# Substitutions in a minibinder against a bacterial HU protein

The target, a bacterial HU family DNA-binding protein: MSKENLVEKLSEKYQFSKKQALEILNYIFDSIIEAVRKGEDVKISGFGTFRLKVRKARTAVNPRTGEKIEVPEKKTPKFTPSKNFKEAVK

The starting 88-residue minibinder: MSEEEKRLRRELYELQSTADIAVSMYDQVADAMNEKRKEAEKEGDPRAAQKLKIMTEMTRMARDMAAKRYAKLIAEQEKLVEEAAAAH

The predicted pose of the binder on its target:
Amino acid sequence: MSKENLVEKLSEKYQFSKKQALEILNYIFDSIIEAVRKGEDVKISGFGTFRLKVRKARTAVNPRTGEKIEVPEKKTPKFTPSKNFKEAVK
Amino acid sequence: MSEEEKRLRRELYELQSTADIAVSMYDQVADAMNEKRKEAEKEGDPRAAQKLKIMTEMTRMARDMAAKRYAKLIAEQEKLVEEAAAAH
């Protein structure tokens, strides 16, 4: 089997497998996002924890003008890898 | 503003927020994988490094695919809001 034939076979197989993996990843992430938006932490053993960090609405001051600025509540997503994450991919 | 338009605008805001959250989550996962790839290279473990490189690339591609889907959904919702505003 020539080097070029092997690369072509791997690329075709890889490309097909990538598409399936991307669709699966999208489904998994959609499910995780739905849960965290409801206020749940999602912990996947051996991988990590997904959560939303909520920064409360606050009033800040524009340092140039002295005007008060309303800063709205912000929900910031956070992924924290587990300690064992590297072990799972070995 | 009609109640329908108010509902559609709230749904648009929530969809935009969801898209931002999702894209950020993909990026954070990919970045974590890439940092572990660097560690594997420093430890002289080329097989683990290659696996993490592939996983990082796939996560970023999945992120791009999701971002395109959200952009389409947002555009569709924006059209519904526009139509509701014009009908009132």

The site on the target combined helical residues, including L22, N26, F29, D30, I33, R37 and F85, with strand residues such as F47, F50, P77 and F79. Two binder helices lay against this largely hydrophobic surface and its polar edges. All structures and changes in binding described here were computed, not measured. Each round began from, and was compared with, the best design so far.

## Round 1: E39→R + R69→Y

Binder E39, in helix 1, grazed target K86, while R69, in helix 2, formed a salt bridge with target D30. The pair was predicted to weaken binding greatly, and no reliable pose emerged. Losing the bridge or placing a positive charge near a lysine could each have contributed.

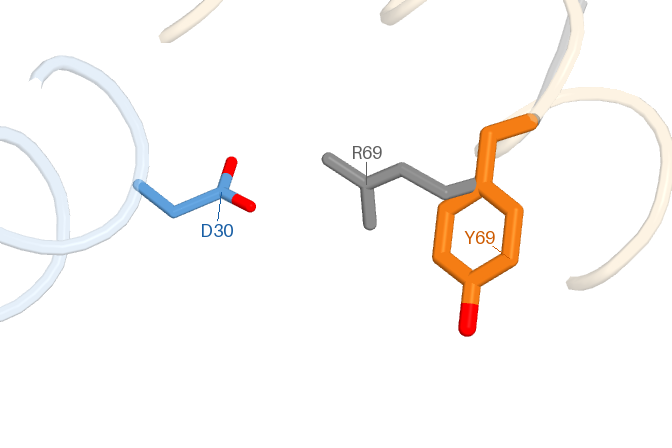
R69→Y near target D30, overlaid on the earlier pose, with the old side chain gray, the new one orange and target residues blue. The close-ups each come from a single predicted structure, whose polar contacts are dashed; some don't hold up in repeat predictions, and the text doesn't count them.

## Round 2: Y26→L

Binder Y26, in helix 1, hydrogen-bonded to target N26 and rested against F29. Leucine was far inferior by the score and left the complex uncertain. It probably fell short because it offered a hydrophobic surface without a hydrogen-bonding tip.

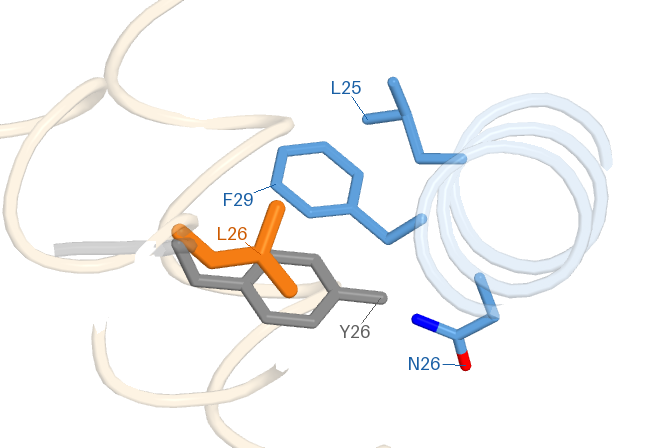
Y26→L on the earlier pose, with target L25, N26 and F29.

## Round 3: V29→Y

In helix 1, binder V29 nestled among target F29, F50 and F79. Predicted binding weakened sharply with tyrosine, and the binder could not be placed reliably. A large ring with a hydroxyl likely fitted poorly in this aromatic pocket.

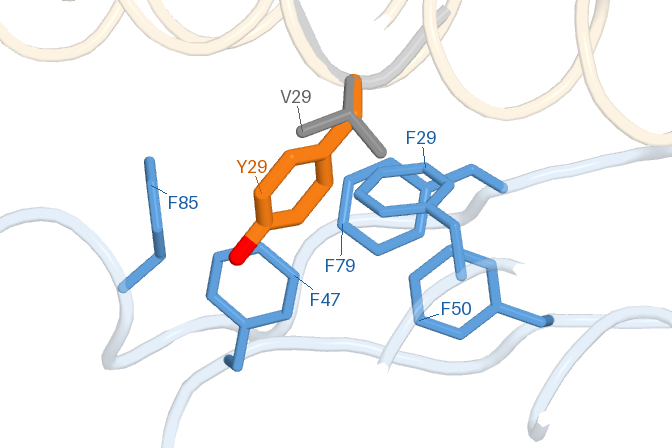
V29→Y on the earlier pose, among target F29, F47, F50, F79 and F85.

## Round 4: V29→N

Asparagine next replaced binder V29 among the same three target phenylalanines. It was far inferior by the score, with no dependable pose. Since asparagine is much nearer valine in size, burying a polar amide was the likely cost.

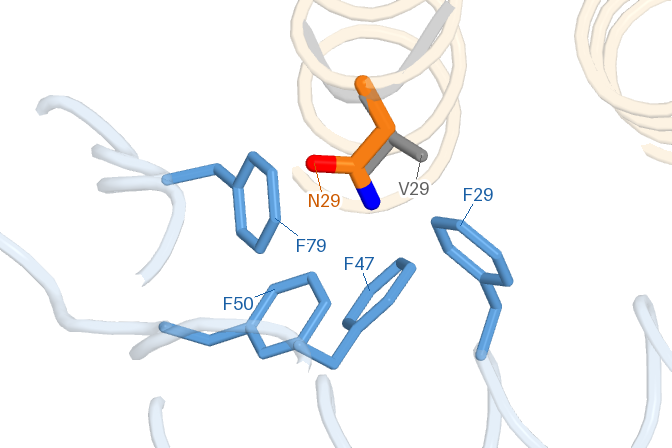
V29→N on the earlier pose, among target F29, F47, F50 and F79.

## Round 5: E14→Y + M33→Y

Both binder positions lay in helix 1, where E14 brushed target R37 and M33 leaned on target F47 and F85. Together the tyrosines were predicted to weaken binding greatly. No trustworthy complex was available to show which mattered.

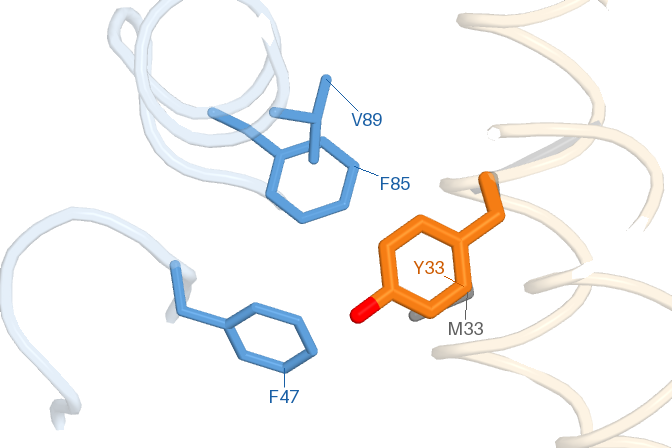
M33→Y on the earlier pose, beside target F47, F85 and V89.

## Round 6: M33→Y + E43→Y

The same substitution at binder M33 was paired with one at E43, which formed a salt bridge from helix 1 to target K86. By the score, the variant was far inferior, and its placement was uncertain. Tyrosine could not supply that bridge, although the ring at binder position 33 remained another possible cause.

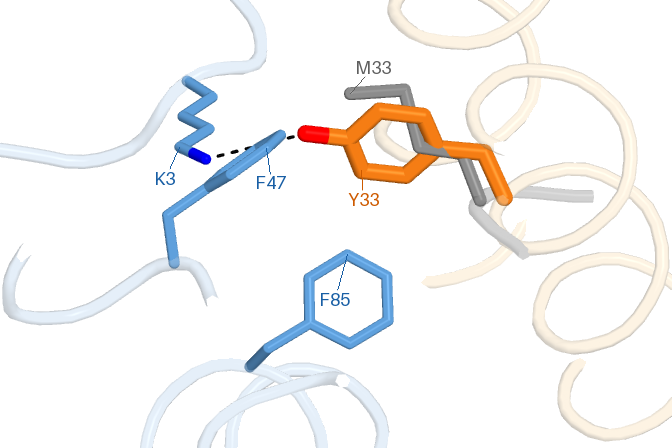
M33→Y with target K3, F47 and F85.

## Round 7: M65→A

Binder M65, in helix 2, lay across target L22 and E23. Alanine was predicted to weaken binding. It only grazed target N26, and while binder A22 gained contact with target I33, binder M25 lost target K78. A methyl group was probably too short to cover the surface that methionine had.

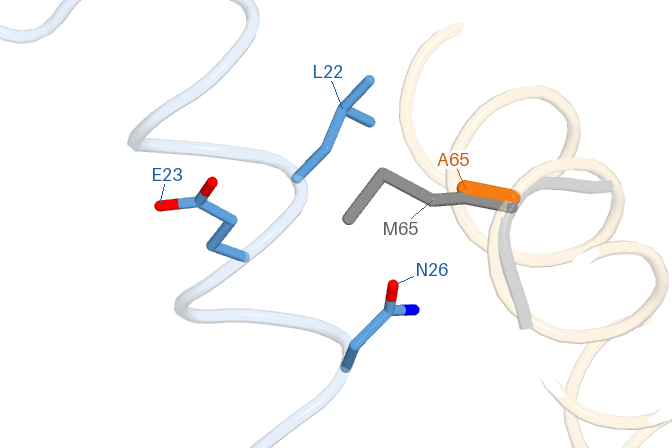
M65→A with target L22, E23 and N26.

## Round 8: M25→Q

From helix 1, binder M25 reached target F29, I33, F50, P77 and K78. Glutamine proved far inferior by the score and gave no credible pose. Its length is similar, so the likely problem was an amide in mostly nonpolar surroundings.

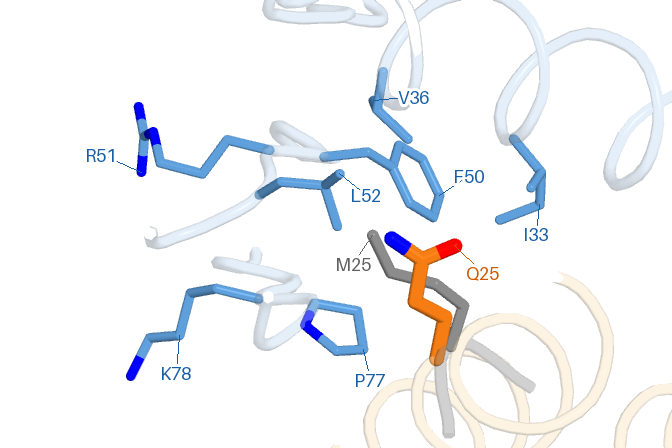
M25→Q on the earlier pose, with nearby target residues including I33, F50, P77 and K78.

## Round 9: Y26→K + A62→S

Binder Y26 touched target N26 and F29, while A62, in helix 2, met target L25 and made a backbone hydrogen bond to N26. Predicted binding was essentially unchanged, and the starting design stayed. Binder K26 kept the contact with target F29, and S62 hydrogen-bonded to target N26 but no longer packed against L25. Lysine's long carbon chain may have stood in for the ring, with serine helping to satisfy the target's amide.

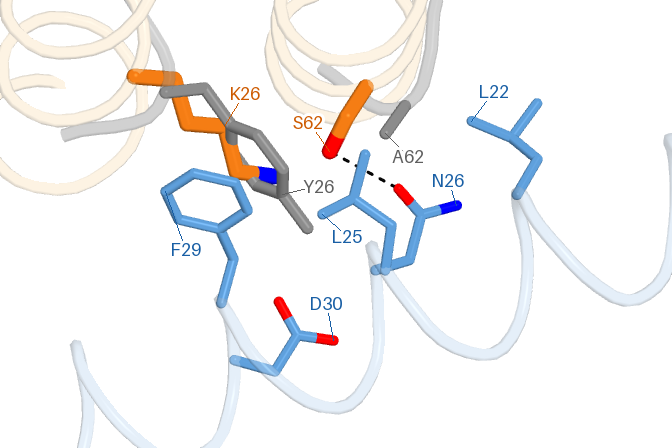
Y26→K + A62→S with target L22, L25, N26, F29 and D30.

## Round 10: I21→L + M55→R

Binder I21, in helix 1, contacted target I33, L52 and P77, and M55, in helix 2, covered target V89. The pair was predicted to weaken binding severely, leaving no reliable pose. Either altered branching or a charge against valine might have disrupted the packing.

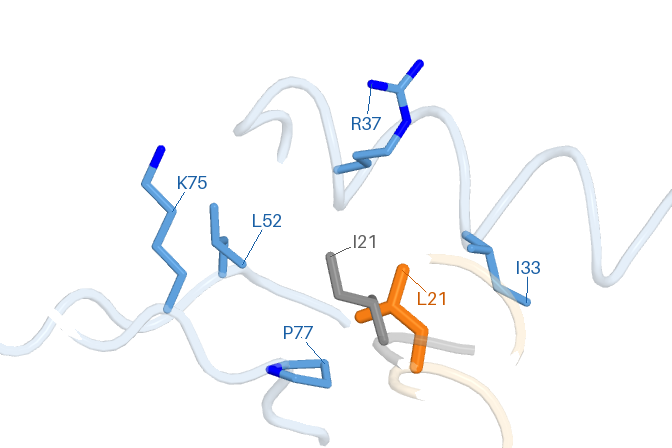
I21→L with target I33, R37, L52, K75 and P77.

## Round 11: V23→I

Binder V23, in helix 1, made no persistent contact with the target. Isoleucine was superior by the score and was carried forward. It made no lasting contact either, so the interface did not explain the gain. Better packing within the binder was one possibility.

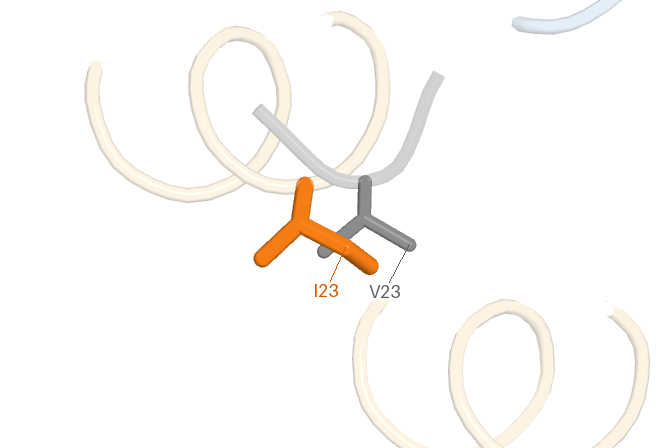
V23→I, with no target residue close enough to be drawn.

## Round 12: S17→E + Y26→R

In helix 1, binder S17 lightly touched target R37 and K75, and Y26 met target N26 and F29. The pair was predicted to strengthen binding and joined the best design so far. Binder E17 lay against target K75, while R26 preserved both of tyrosine's contacts and added a salt bridge to target D30. Elsewhere, binder T59 gained target F29, and binder E14 lost a salt bridge to target R37. Arginine's reach and charge plausibly suited this polar edge, but its share of the gain was not isolated.

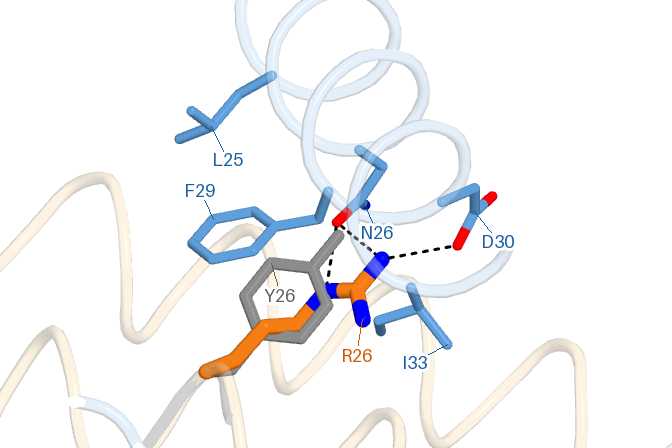
Y26→R with target L25, N26, F29, D30 and I33.

## Round 13: I21→T + L52→F

Binder I21 now rested on target L52 and P77, and the binder's own L52, in helix 2, on target F85 and V89. The result was inferior by the score. Binder T21 touched target I33 and P77, and F52 kept leucine's partners, but binder K51 lost its hydrogen bond to the backbone of target V89. Threonine's polarity or phenylalanine's bulk may have been responsible.

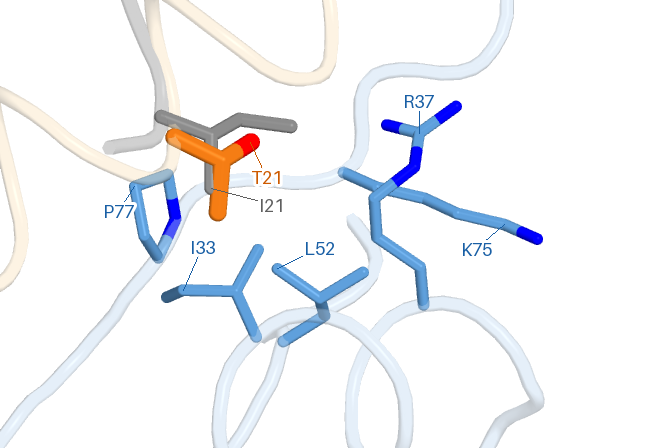
I21→T with target I33, R37, L52, K75 and P77.

## Round 14: M33→Y + E43→D

Binder M33 lay against target F47 and F85, and E43 paired with target K86. The score put the variant about level with the best design so far, which was retained. Binder Y33 kept only target F85, and the shorter D43 made no lasting contact. Neither methionine nor the bridge therefore seemed essential in this background, which cautioned against blaming either loss alone for rounds 5 and 6.

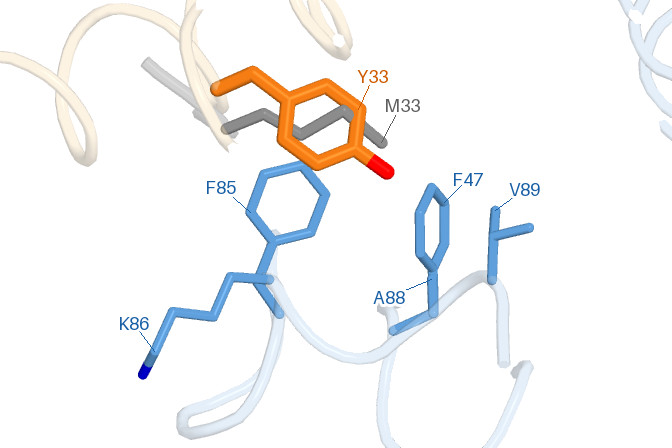
M33→Y with target F47, F85, K86, A88 and V89.

## Round 15: A22→S + K36→E

Within helix 1, binder A22 skimmed target I33, and K36 lay on target F85. These substitutions were predicted to strengthen binding, and both were kept. Binder S22 only brushed target D30 and I33, whereas E36 contacted both F85 and K86 on the target. Binder T18 and I21 also regained packing against target R37 and I33, respectively. Reversing the charge beside target K86 may have relieved repulsion, though no salt bridge appeared for E36 and serine could have contributed.

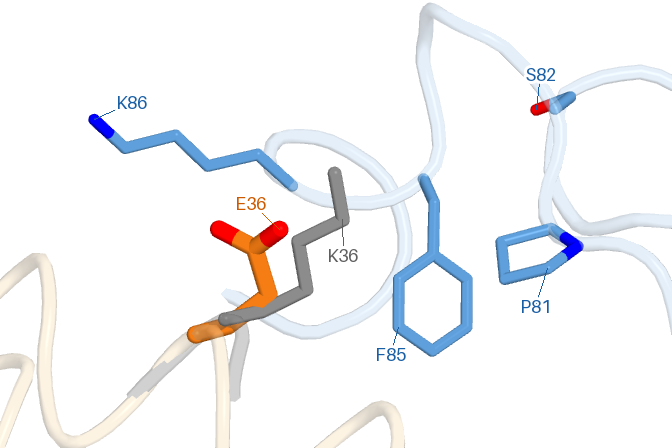
K36→E with target P81, S82, F85 and K86.

## Round 16: S22→I + M58→N

Binder S22 sat close to target D30 and I33, while M58, in helix 2, covered target L22. Predicted binding weakened greatly, and no pose could be trusted. Isoleucine may have crowded a tight space, or asparagine may have been too polar beside the target leucine.

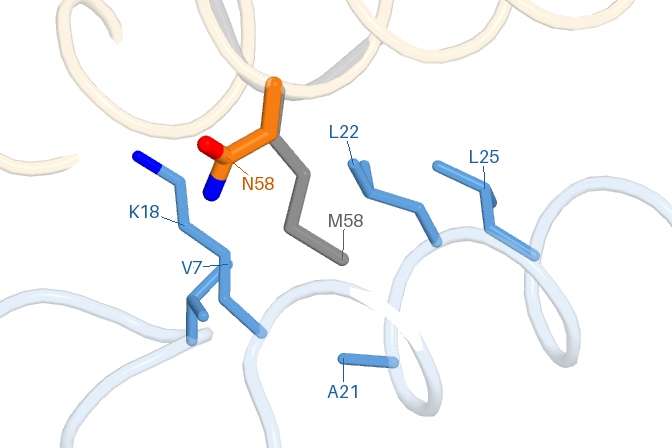
M58→N on the earlier pose, with target V7, K18, A21, L22 and L25.

## Round 17: M25→R + M58→I

Binder M25 by now contacted target I33, F50, P77, K78 and F79, and M58 still met target L22. This combination was far inferior by the score and lacked a reliable pose. Like glutamine earlier, arginine likely put a polar group in a hydrophobic hollow, although the branched isoleucine might also have hurt.

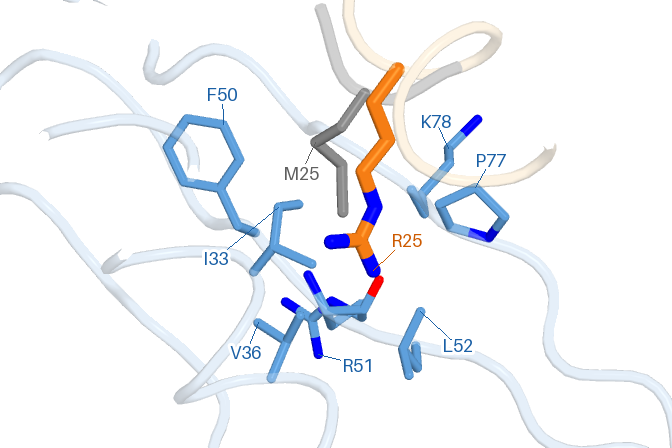
M25→R on the earlier pose, with nearby target residues including I33, F50, P77 and K78.

## Round 18: R26→N + E43→W

Binder R26 engaged target N26, F29 and D30, and E43 bridged to target K86. The pair was predicted to weaken binding greatly, with the binder's placement left uncertain. Asparagine probably lacked arginine's reach as well as its charge, and tryptophan swapped an acid for a bulky ring. Their effects could not be separated.

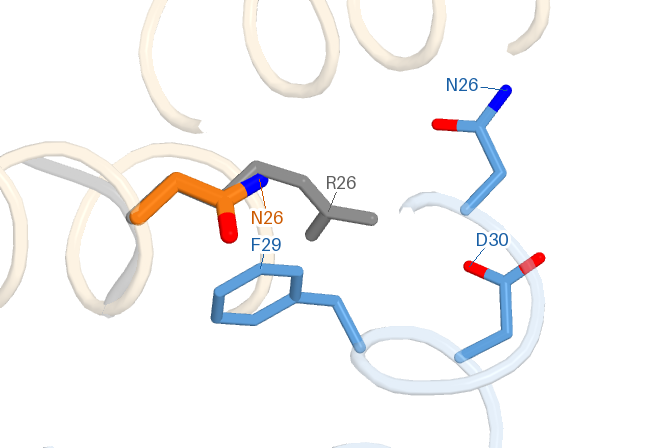
R26→N with target N26, F29 and D30.

## The final design

The best design overall came from round 15 and carried S17→E + A22→S + V23→I + Y26→R + K36→E. It was far superior to the start by the score, and its interface was predicted with confidence.

Its sequence: MSEEEKRLRRELYELQETADISISMRDQVADAMNEERKEAEKEGDPRAAQKLKIMTEMTRMARDMAAKRYAKLIAEQEKLVEEAAAAH

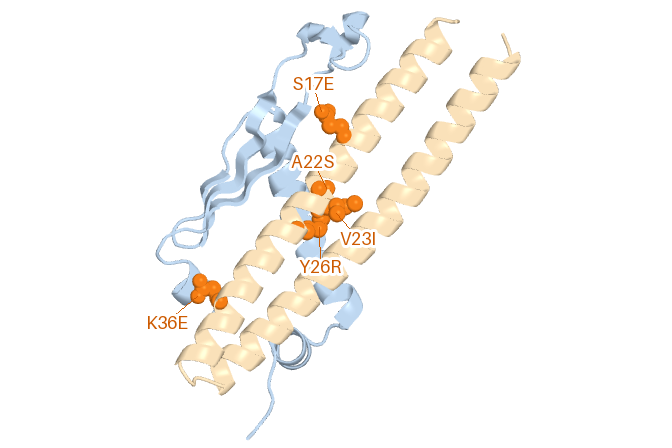
The final complex, with the target pale blue, the binder pale orange and side chains that differ from the start as orange spheres.

## What the predictions favored

The predictions favored a hydrophobic center: methionine at binder position 25, against target I33, F50, P77 and F79, and valine at binder 29, among the target's phenylalanines. Polar replacements at either position, and a bulky ring at 29, were the things to avoid. Binder M65 was preferred to alanine over target L22. Binder I21, M55 and M58 extended the nonpolar surface, although they were changed only in pairs.

At binder position 26, the predictions favored a long side chain with a polar tip, best represented by arginine spanning target N26, F29 and D30. Designs with the shorter leucine or asparagine fared poorly. Binder T18 hydrogen-bonded to target R37, and Q28 to the backbone of target P77 and F79, but neither was varied.

Around the rim, the favored design matched charges, with binder R26 and R69 facing target D30, binder E17 beside target K75, and binder E36 and E43 beside target K86. Variants with aromatic rings at binder 43 or 69 were disfavored, always alongside another substitution. Away from the contacts, the predictions also favored isoleucine over valine at binder 23.